Designing a minibinder against an Alistipes shahii acyl-CoA dehydrogenase family protein

A glycine partway along one helix leaves a low spot among the hydrophobic side chains of this site. The target is an acyl-CoA dehydrogenase family protein from Alistipes shahii, possibly a single domain, and the binder has 64 residues in three helices. All structures here are models, and the binding effects estimated from them have not been tested experimentally.

Target sequence: MYEGTSQLQVVAAINAVTKGTFLEQIKTYEAADYAPEMCAVKSKLTDLRVRFEEMVARVETLEKERSGYKDFHARRLVETAGHIIITYLLARQAGESAEYIDSARIYCKLAESKVAEAYNYLMHSDVEDVDLFKKVGQEETIG

Starting binder: NEDAFDAFFDRMAESAEEAIDELARSSDSEETRKFAEILRKHAQRAVDDYKNSDLFKELRKRAQ

Modelled complex:
């Protein structure tokens, strides 16, 4: 319990993340126009949105097989959505102020790295992982 | 419910800081550390603007 945001708090956010509310906002940002300097950033953000959709689809599918699978990955999903949104916000600012161009480009690379890590682990995990970590960690039951 | 979106925002801000801290530590370069501080300020402002945006406020209302 040494982080600023507990697992229980992150689990509370996951329904908003997986219900499509944040995906809807990401698609709204994706449909907007950006400065020419953001062309590569926007292309990467589209790729990250596809990966986010795949991650959501997997947890929704496996949640039907094993209750708690979505909560097990909650932090990874929340962080993925957050990195995509921050990158869009910086890309929008780059159209209003050129000082944001480099920030958007570099943050996009950081976001790509973080999403790749979360995506790879989540897409290779399975329902048995929930039981293993529950037994080892003795975490509180997710509501 | 309001707590759920506060948790999302907090995790969003924390994960951004973690990524930027990793960037700052990735090089002995003073230029890298200076840029990381600029990026931190820009990202923090972006997150604050998002928290106060109409889009985020509507998300909070829907989550009740």
């Amino acid at each position: 319990m040494y982080e600023g945001t507990s697992q229980l708090q992150v689990v509370a956010a996951i329904n908003a993340v997986t219900k499509g509310t944040f995906l809807e906002q990401i698609k709204t940002y994706e449909a907007a126009d950006y400065a020419p300097e953001m062309c590569a950033v926007k292309s990467k953000l589209t790729d990250l949105r596809v990966r986010f959709e795949e991650m959501v689809a997997r947890v929704e599918t496996l949640e039907k097989e094993r209750s708690g699978y979505k909560d097990f990955h909650a932090r990874r999903l929340v962080e993925t959505a957050g990195h995509i949104i921050i990158t869009y916000l910086l890309a929008r600012q780059a159209g209003e102020s050129a000082e944001y161009i480099d920030s958007a480009r570099i943050y996009c690379k950081l976001a790509e790295s973080k999403v790749a890590e979360a995506y790879n682990y989540l897409m290779h995990s399975d329902v048995e992982d929930v039981d293993l970590f529950k037994k080892v960690g003795q975490e509180e039951t997710i509501g | 419910n309001e707590d759920a979106f506060d948790a999302f925002f907090d995790r969003m801000a924390e994960s951004a800081e973690e990524a930027i801290d990793e960037l700052a530590r990735s090089s002995d370069s003073e230029e890298t550390r200076k840029f990381a501080e600029i990026l931190r300020k820009h990202a923090q402002r972006a997150v604050d603007d998002y928290k106060n945006s109409d889009l985020f406020k509507e998300l909070r209302k829907r989550a009740q």

Every substitution is in the binder. Each candidate is built from, and compared with, the best design so far.

1. R11M and Y50Q. R11 lies against target V10 and V78, forming a salt bridge with E79 close to the like-charged R75. Y50 hydrogen bonds to target Q25 and rests on I85 and L89. Predicted affinity is about unchanged, so the starting design stays. M11 packs against target T5, V10, R75 and V78, while Q50 hydrogen bonds to Q25 and Y29 but leaves I85. The salt bridge looks dispensable, although gains and losses may cancel.

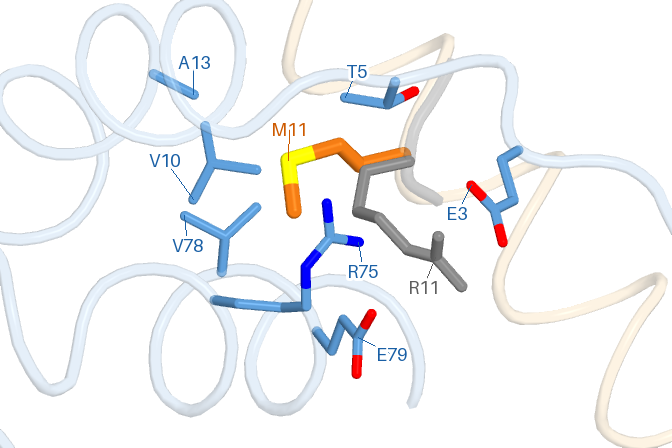
R11M near target V10, R75, V78 and E79, with the old side chain gray, the new one orange and target residues blue. Here and below, any dashes link polar atoms that lie close in one sampled model; the discussion ignores those that don't recur across predictions.

2. F8I, I20L, A43L and A46D. F8 sits among target V17, F22, V78 and A81. I20 contacts target Y107, A43 grazes I86 and L90, and A46 meets L89. Computed binding falls sharply. No reliable bound arrangement emerges, so there are no new contacts to read. Losing the ring and putting a charge beside a leucine are both plausible causes.

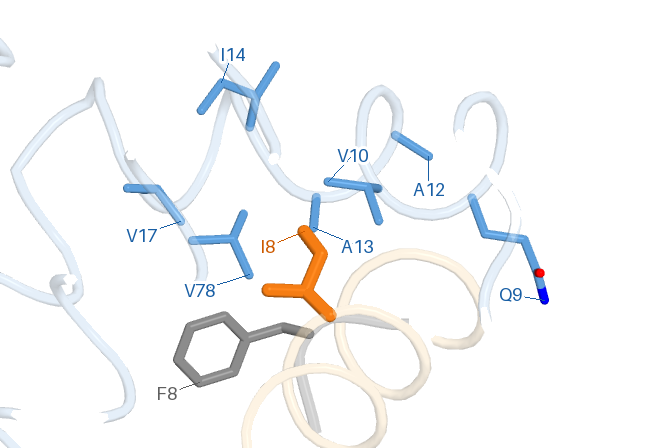
F8I, overlaid on the earlier design's pose, near target A13, V17 and V78.

3. A19Q and D49H. A19 touches target L110, and D49 only brushes target Q93. Predicted affinity is lower. Q19 contacts target K114 instead of L110, H49 remains peripheral, and binder I20 loses target Y107. Reduced hydrophobic contact may outweigh a new salt bridge from binder R45 to target E99.

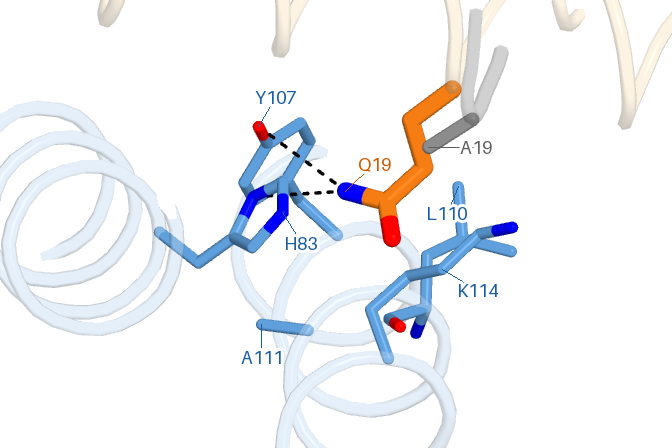
A19Q near target Y107, L110 and K114.

4. E14A and A43V. E14 hydrogen bonds to target T5, including its backbone, while A43 hardly reaches target I86 and L90. Computed binding goes up, and both substitutions carry forward. V43 packs against target I86, L90 and Y107, whereas A14 has no stable contact. Valine probably fills spare hydrophobic space, though its effect is not separated from that of removing the glutamate.

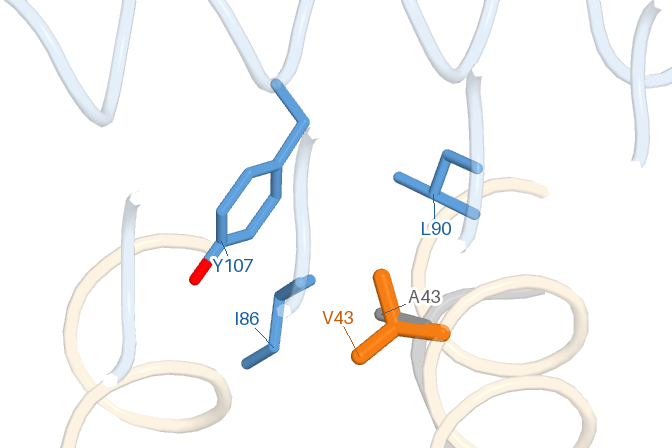
A43V beside target I86, L90 and Y107.

5. E2M, F5M, R11L and Y50W. E2 has no lasting contact, and F5 now touches target T21 and F22. R11 lies by target V10, R75, V78 and E79, and Y50 by Q25, I85 and L89. Predicted affinity is higher, making this the best design so far. M2 reaches target L8, Q9 and A12, M5 meets A16 and F22, and L11 covers T5, Q9, V10 and V78. W50 keeps target I85 and L89 and hydrogen bonds to Y29. Broader nonpolar coverage and relief from repulsion by target R75 may both help, but the credit belongs to the set.

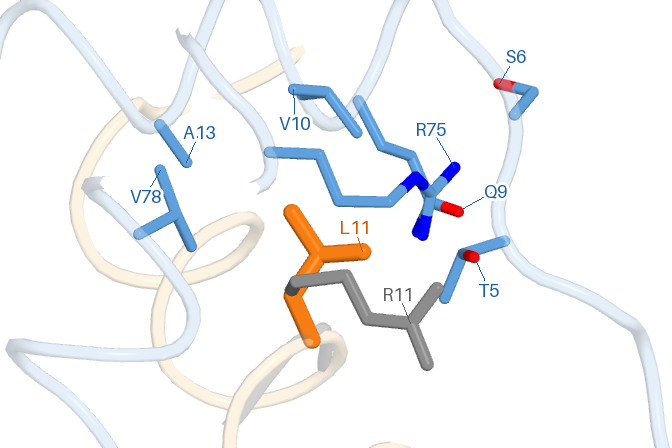
R11L near target T5, Q9, V10 and V78.

6. A13V and R62G. Binder A13 has no regular target contact, and R62 leans on target T21. Computed binding holds about level, and neither substitution is kept. V13 also stays out of the interface, and G62 just grazes target K19. The arginine apparently contributes little.

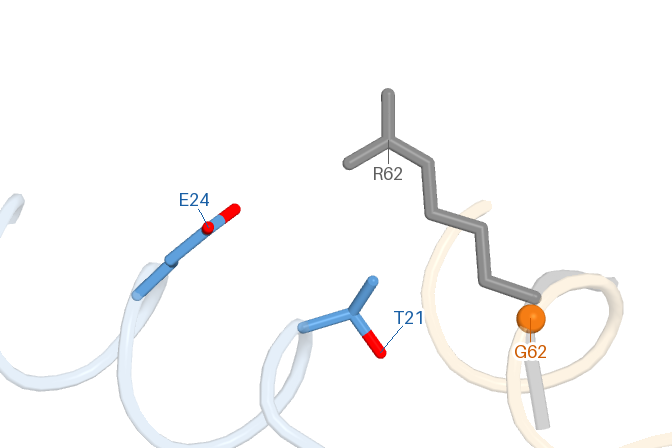
R62G near target T21 and E24.

7. M5E, F35W, L39Y and L59M. M5 contacts target A16 and F22, F35 contacts D102 and I106, L39 contacts S103 and Y107, and L59 contacts Q25. Predicted affinity is much lower. E5 and W35 make no consistent contact, Y39 trades target Y107 for D102 and I106, and M59 reaches T21 and F22. Binder M2 also disengages. Charge at a nonpolar patch and extra bulk on the second helix are possible explanations.

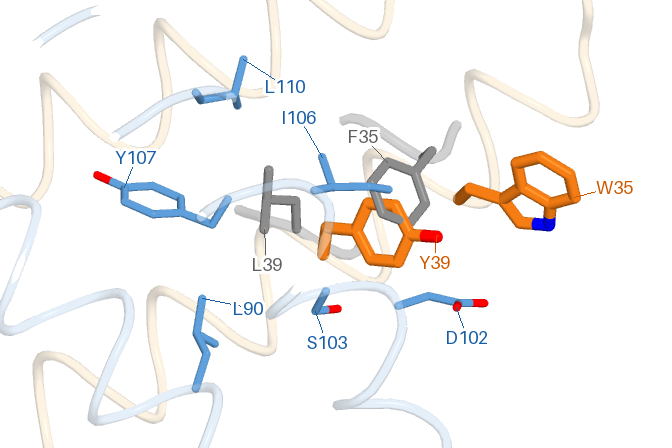
L39Y and F35W near target D102, S103, I106 and Y107.

8. M12A and F35T. M12 lies over target G82, the site's glycine, and reaches I85 and I86. F35 rests on target D102 and I106. Computed binding goes down. Binder A12 retains only target G82, and T35 scarcely touches I106. Both lose packing, and alanine is probably too short to bridge the low spot to the isoleucines.

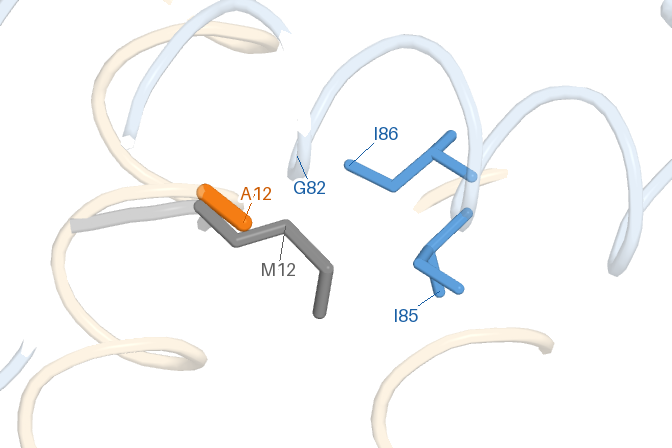
M12A beside target G82, I85 and I86.

9. A4S, A7S, L23P and L39P. A4 touches target A16, and A7 touches target Q9 and A13. L23 meets target L110, and L39 meets S103 and Y107. A large drop in computed binding follows. S4 and P23 make only glancing contacts, S7 keeps target Q9, and P39 keeps S103. Proline lacks the backbone NH used in helical hydrogen bonding, so distortion of the first two helices is a likely cause.

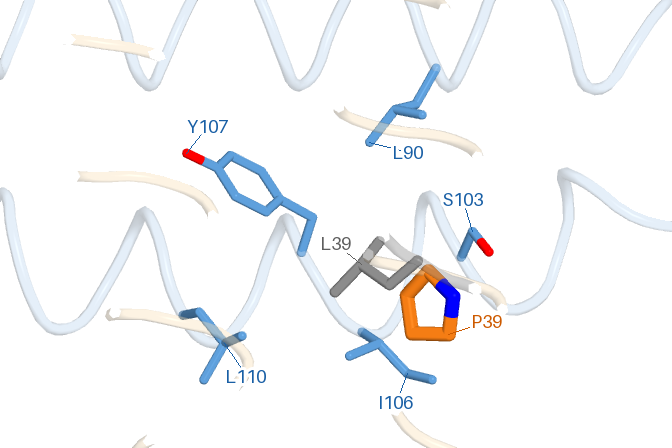
L39P near target S103, I106 and Y107.

10. M12L, L23W, I38Q and H42R. M12 spans target G82, I85 and I86, L23 touches L110, and I38 grazes S103. H42 hydrogen bonds to target E99 and S103 and lies against Y100. Predicted affinity ends up far lower. L12 loses target I85, W23 adds I106, and Q38 has no stable contact. R42 keeps the histidine's partners and gains a salt bridge with target E99. Binder M2 and A4 lose some packing, but the contacts do not readily explain so large a decline.

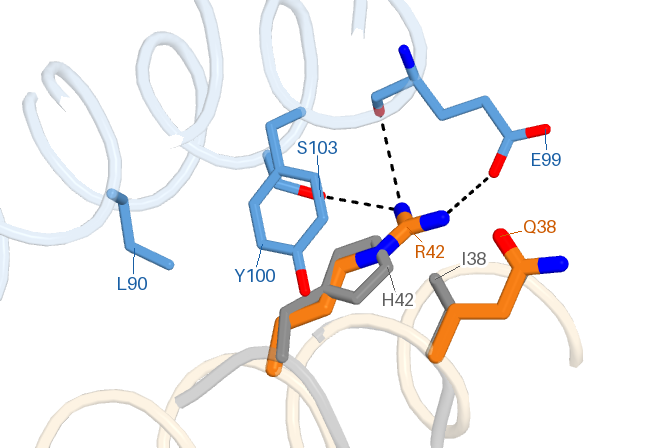
H42R and I38Q near target E99, Y100 and S103.

11. L11Y, M12P, S15V and A16P. L11 covers target T5, Q9, V10 and V78, and M12 covers G82, I85 and I86. S15 meets target E79, and binder A16 meets target Y107. Computed binding goes down steeply. Y11 hydrogen bonds to target R75 and E79, V15 adds H83, and P16 adds I86, but P12 only skims I86. Prolines on successive turns probably disrupt the first helix more than the new contacts can repay.

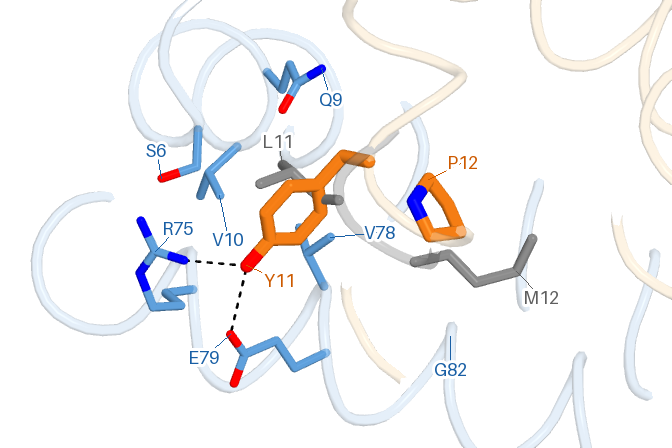
L11Y and M12P near target V10, R75, V78, E79 and G82.

12. A4V, A16L, H42T and R62K. A4 contacts target A16, binder A16 contacts target Y107, and R62 contacts target T21. H42 engages target E99, Y100 and S103. The result is much lower predicted affinity. V4 makes only light contact, L16 still meets target Y107, and K62 gains a salt bridge with E24 and a backbone hydrogen bond to K19. T42 retains only target Y100, so its lost hydrogen bonds may matter, as may crowding at the former alanines.

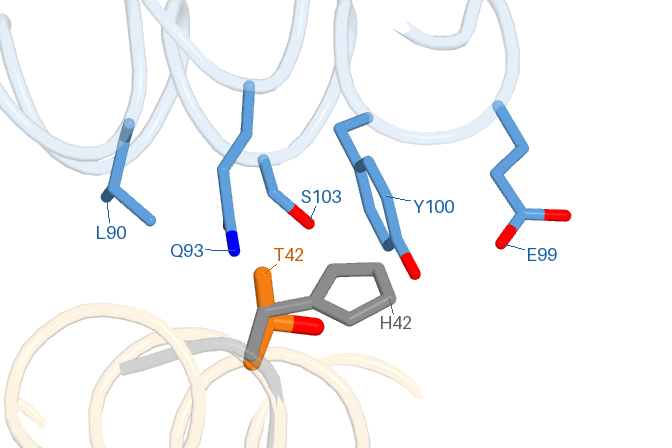
H42T near target E99, Y100 and S103.

13. A13V and A19V. Binder A13 is out of contact, and A19 now only brushes target H83, L110 and K114. There is no clear change in computed binding, so the best design so far stands. V19 packs against target L110 and K114, while V13 finds no partner. This edge seems to accept a small hydrophobic residue without rewarding it.

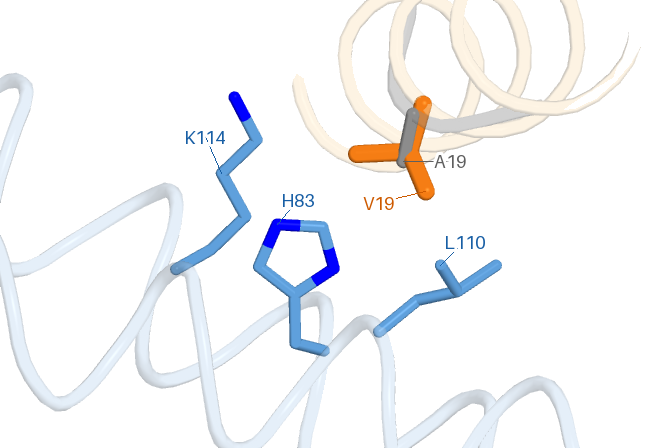
A19V beside target H83, L110 and K114.

14. S15K, L39K, A46F and R62I. S15 touches target E79, L39 touches S103 and Y107, A46 grazes L89 and L90, and R62 touches T21. Predicted affinity drops heavily. The complex cannot be modeled with confidence, so any explanation is tentative. The lysines may be costly to bury, or phenylalanine may not fit at position 46.

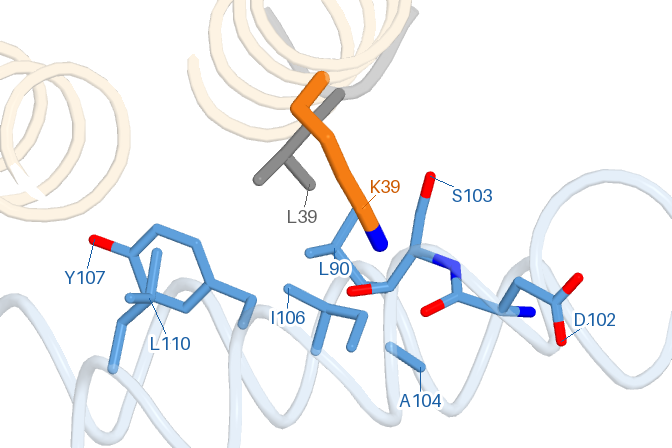
L39K, overlaid on the earlier design's pose, near target S103, I106 and Y107.

15. F8V, M12L, V43M and R45Y. F8 contacts target V17, F22, V78, A81 and G82, and M12 contacts G82, I85 and I86. V43 meets target I86, L90 and Y107, and R45 hydrogen bonds to Y100. Computed binding declines. V8 keeps only target F22 and V78, L12 again misses I85, M43 makes little contact, and Y45 moves to Q93. The hydrophobic center probably fits less well, even though it remains nonpolar.

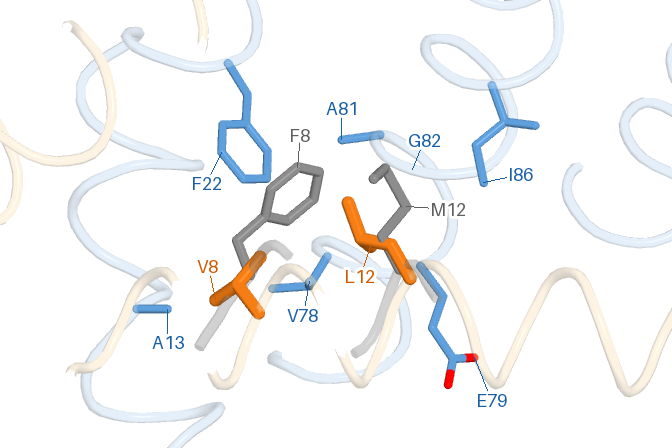
F8V and M12L near target F22, V78, G82 and I86.

16. L11W, M12F, L59Q and Q64D. L11 lies on target T5, Q9, V10 and V78, and M12 on G82, I85 and I86. L59 touches target Q25, and Q64 grazes K19. Predicted affinity is far lower. The binder shifts, with W11 meeting target R75 and E79, and F12 gaining E79 and H83 but losing I85. Q59 hydrogen bonds to target E24 and Q25, while D64 has no stable contact. The adjacent rings may be too bulky for the original seating.

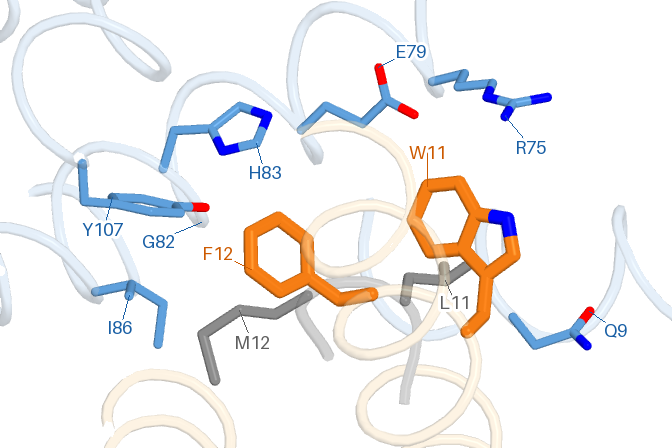
L11W and M12F near target R75, E79, G82, H83 and I86.

17. F35V and L39S. F35 rests on target D102 and I106, and L39 on S103 and Y107. Computed binding stays roughly where it was, and the substitutions are not retained. V35 keeps target I106, S39 makes only faint contact, and binder I20 regains target Y107. Large side chains seem unnecessary here, which points tentatively to M12A as the costlier substitution in candidate 8.

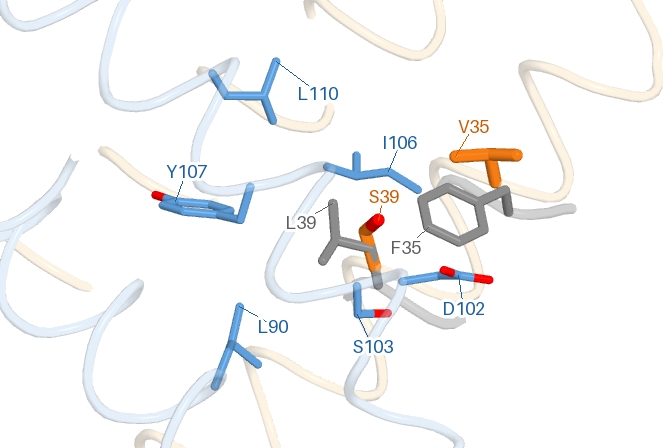
L39S and F35V near target D102, S103, I106 and Y107.

18. F8N and A14S. F8 occupies the pocket lined by target V17, F22, V78, A81 and G82, while A14 has no steady partner. Predicted affinity comes out lower. N8 touches target A13, F22 and V78 but loses the rest of the pocket, and binder M2 disengages. Since S14 remains out of contact, the likelier cause is a small polar amide in a hydrophobic space.

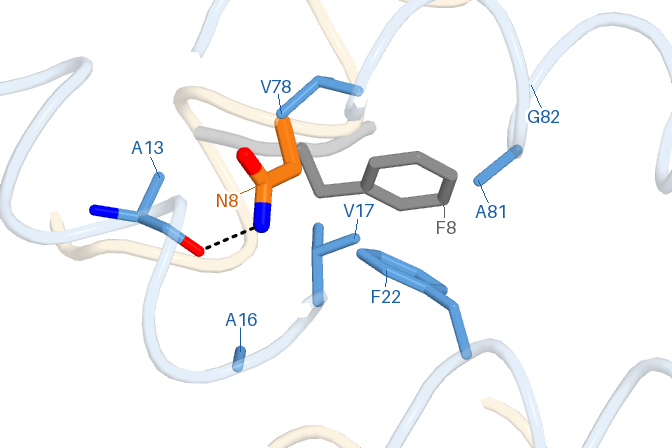
F8N near target A13, V17, F22, V78 and A81.

19. A4N and F8Y. A4 touches target A16, and F8 fills the same pocket between target V17, F22, V78, A81 and G82. Computed binding goes down markedly. N4 hydrogen bonds to the backbone of target A12. Y8 gains target A13 but loses V17, A81 and G82, and binder M2 again lets go. The pocket may have no room or partner for a hydroxyl, although A4N could share the cost.

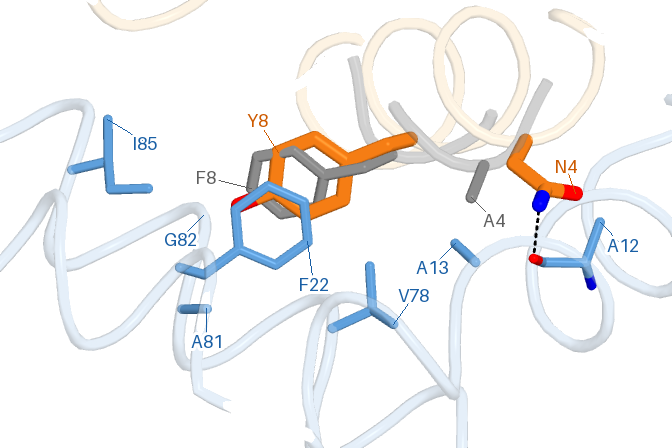
F8Y and A4N near target A12, A13, F22, V78 and A81.

The best design overall is candidate 5, which carries E2M, F5M, R11L, E14A, A43V and Y50W. Its predicted affinity is much higher than that of the starting binder, and its interface is modeled with confidence.

Final binder: NMDAMDAFFDLMAASAEEAIDELARSSDSEETRKFAEILRKHVQRAVDDWKNSDLFKELRKRAQ

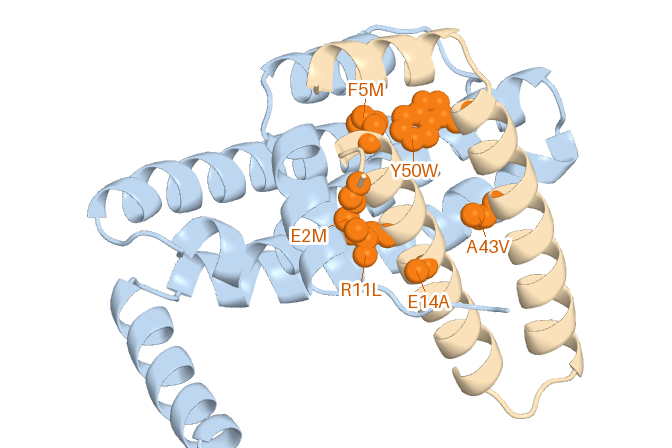
The final complex, with the target pale blue, the binder pale orange and side chains that differ from the start shown as orange spheres.

The predictions favor a closely fitted hydrophobic center, with binder F8 in the pocket between target V17, F22, V78 and A81, and binder M12 crossing target G82 to I85 and I86. Every candidate replacing either has lower computed binding, though always alongside other substitutions. Around them, the favored design has valine at 43 against target I86, L90 and Y107, leucine at 11 over target V10 and V78, and tryptophan at 50 by target Y29, I85 and L89. Methionines at 2 and 5 extend the nonpolar surface, and H42 supplies hydrogen bonds to target E99 and S103.

Binder positions 13 and 62 look tolerant, and 35 and 39 can shrink together. The models argue against prolines within the helices, charges on nonpolar patches and large rings at 11 and 12 together. Added salt bridges and hydrogen bonds do not rescue predicted affinity in candidates that lose packing elsewhere.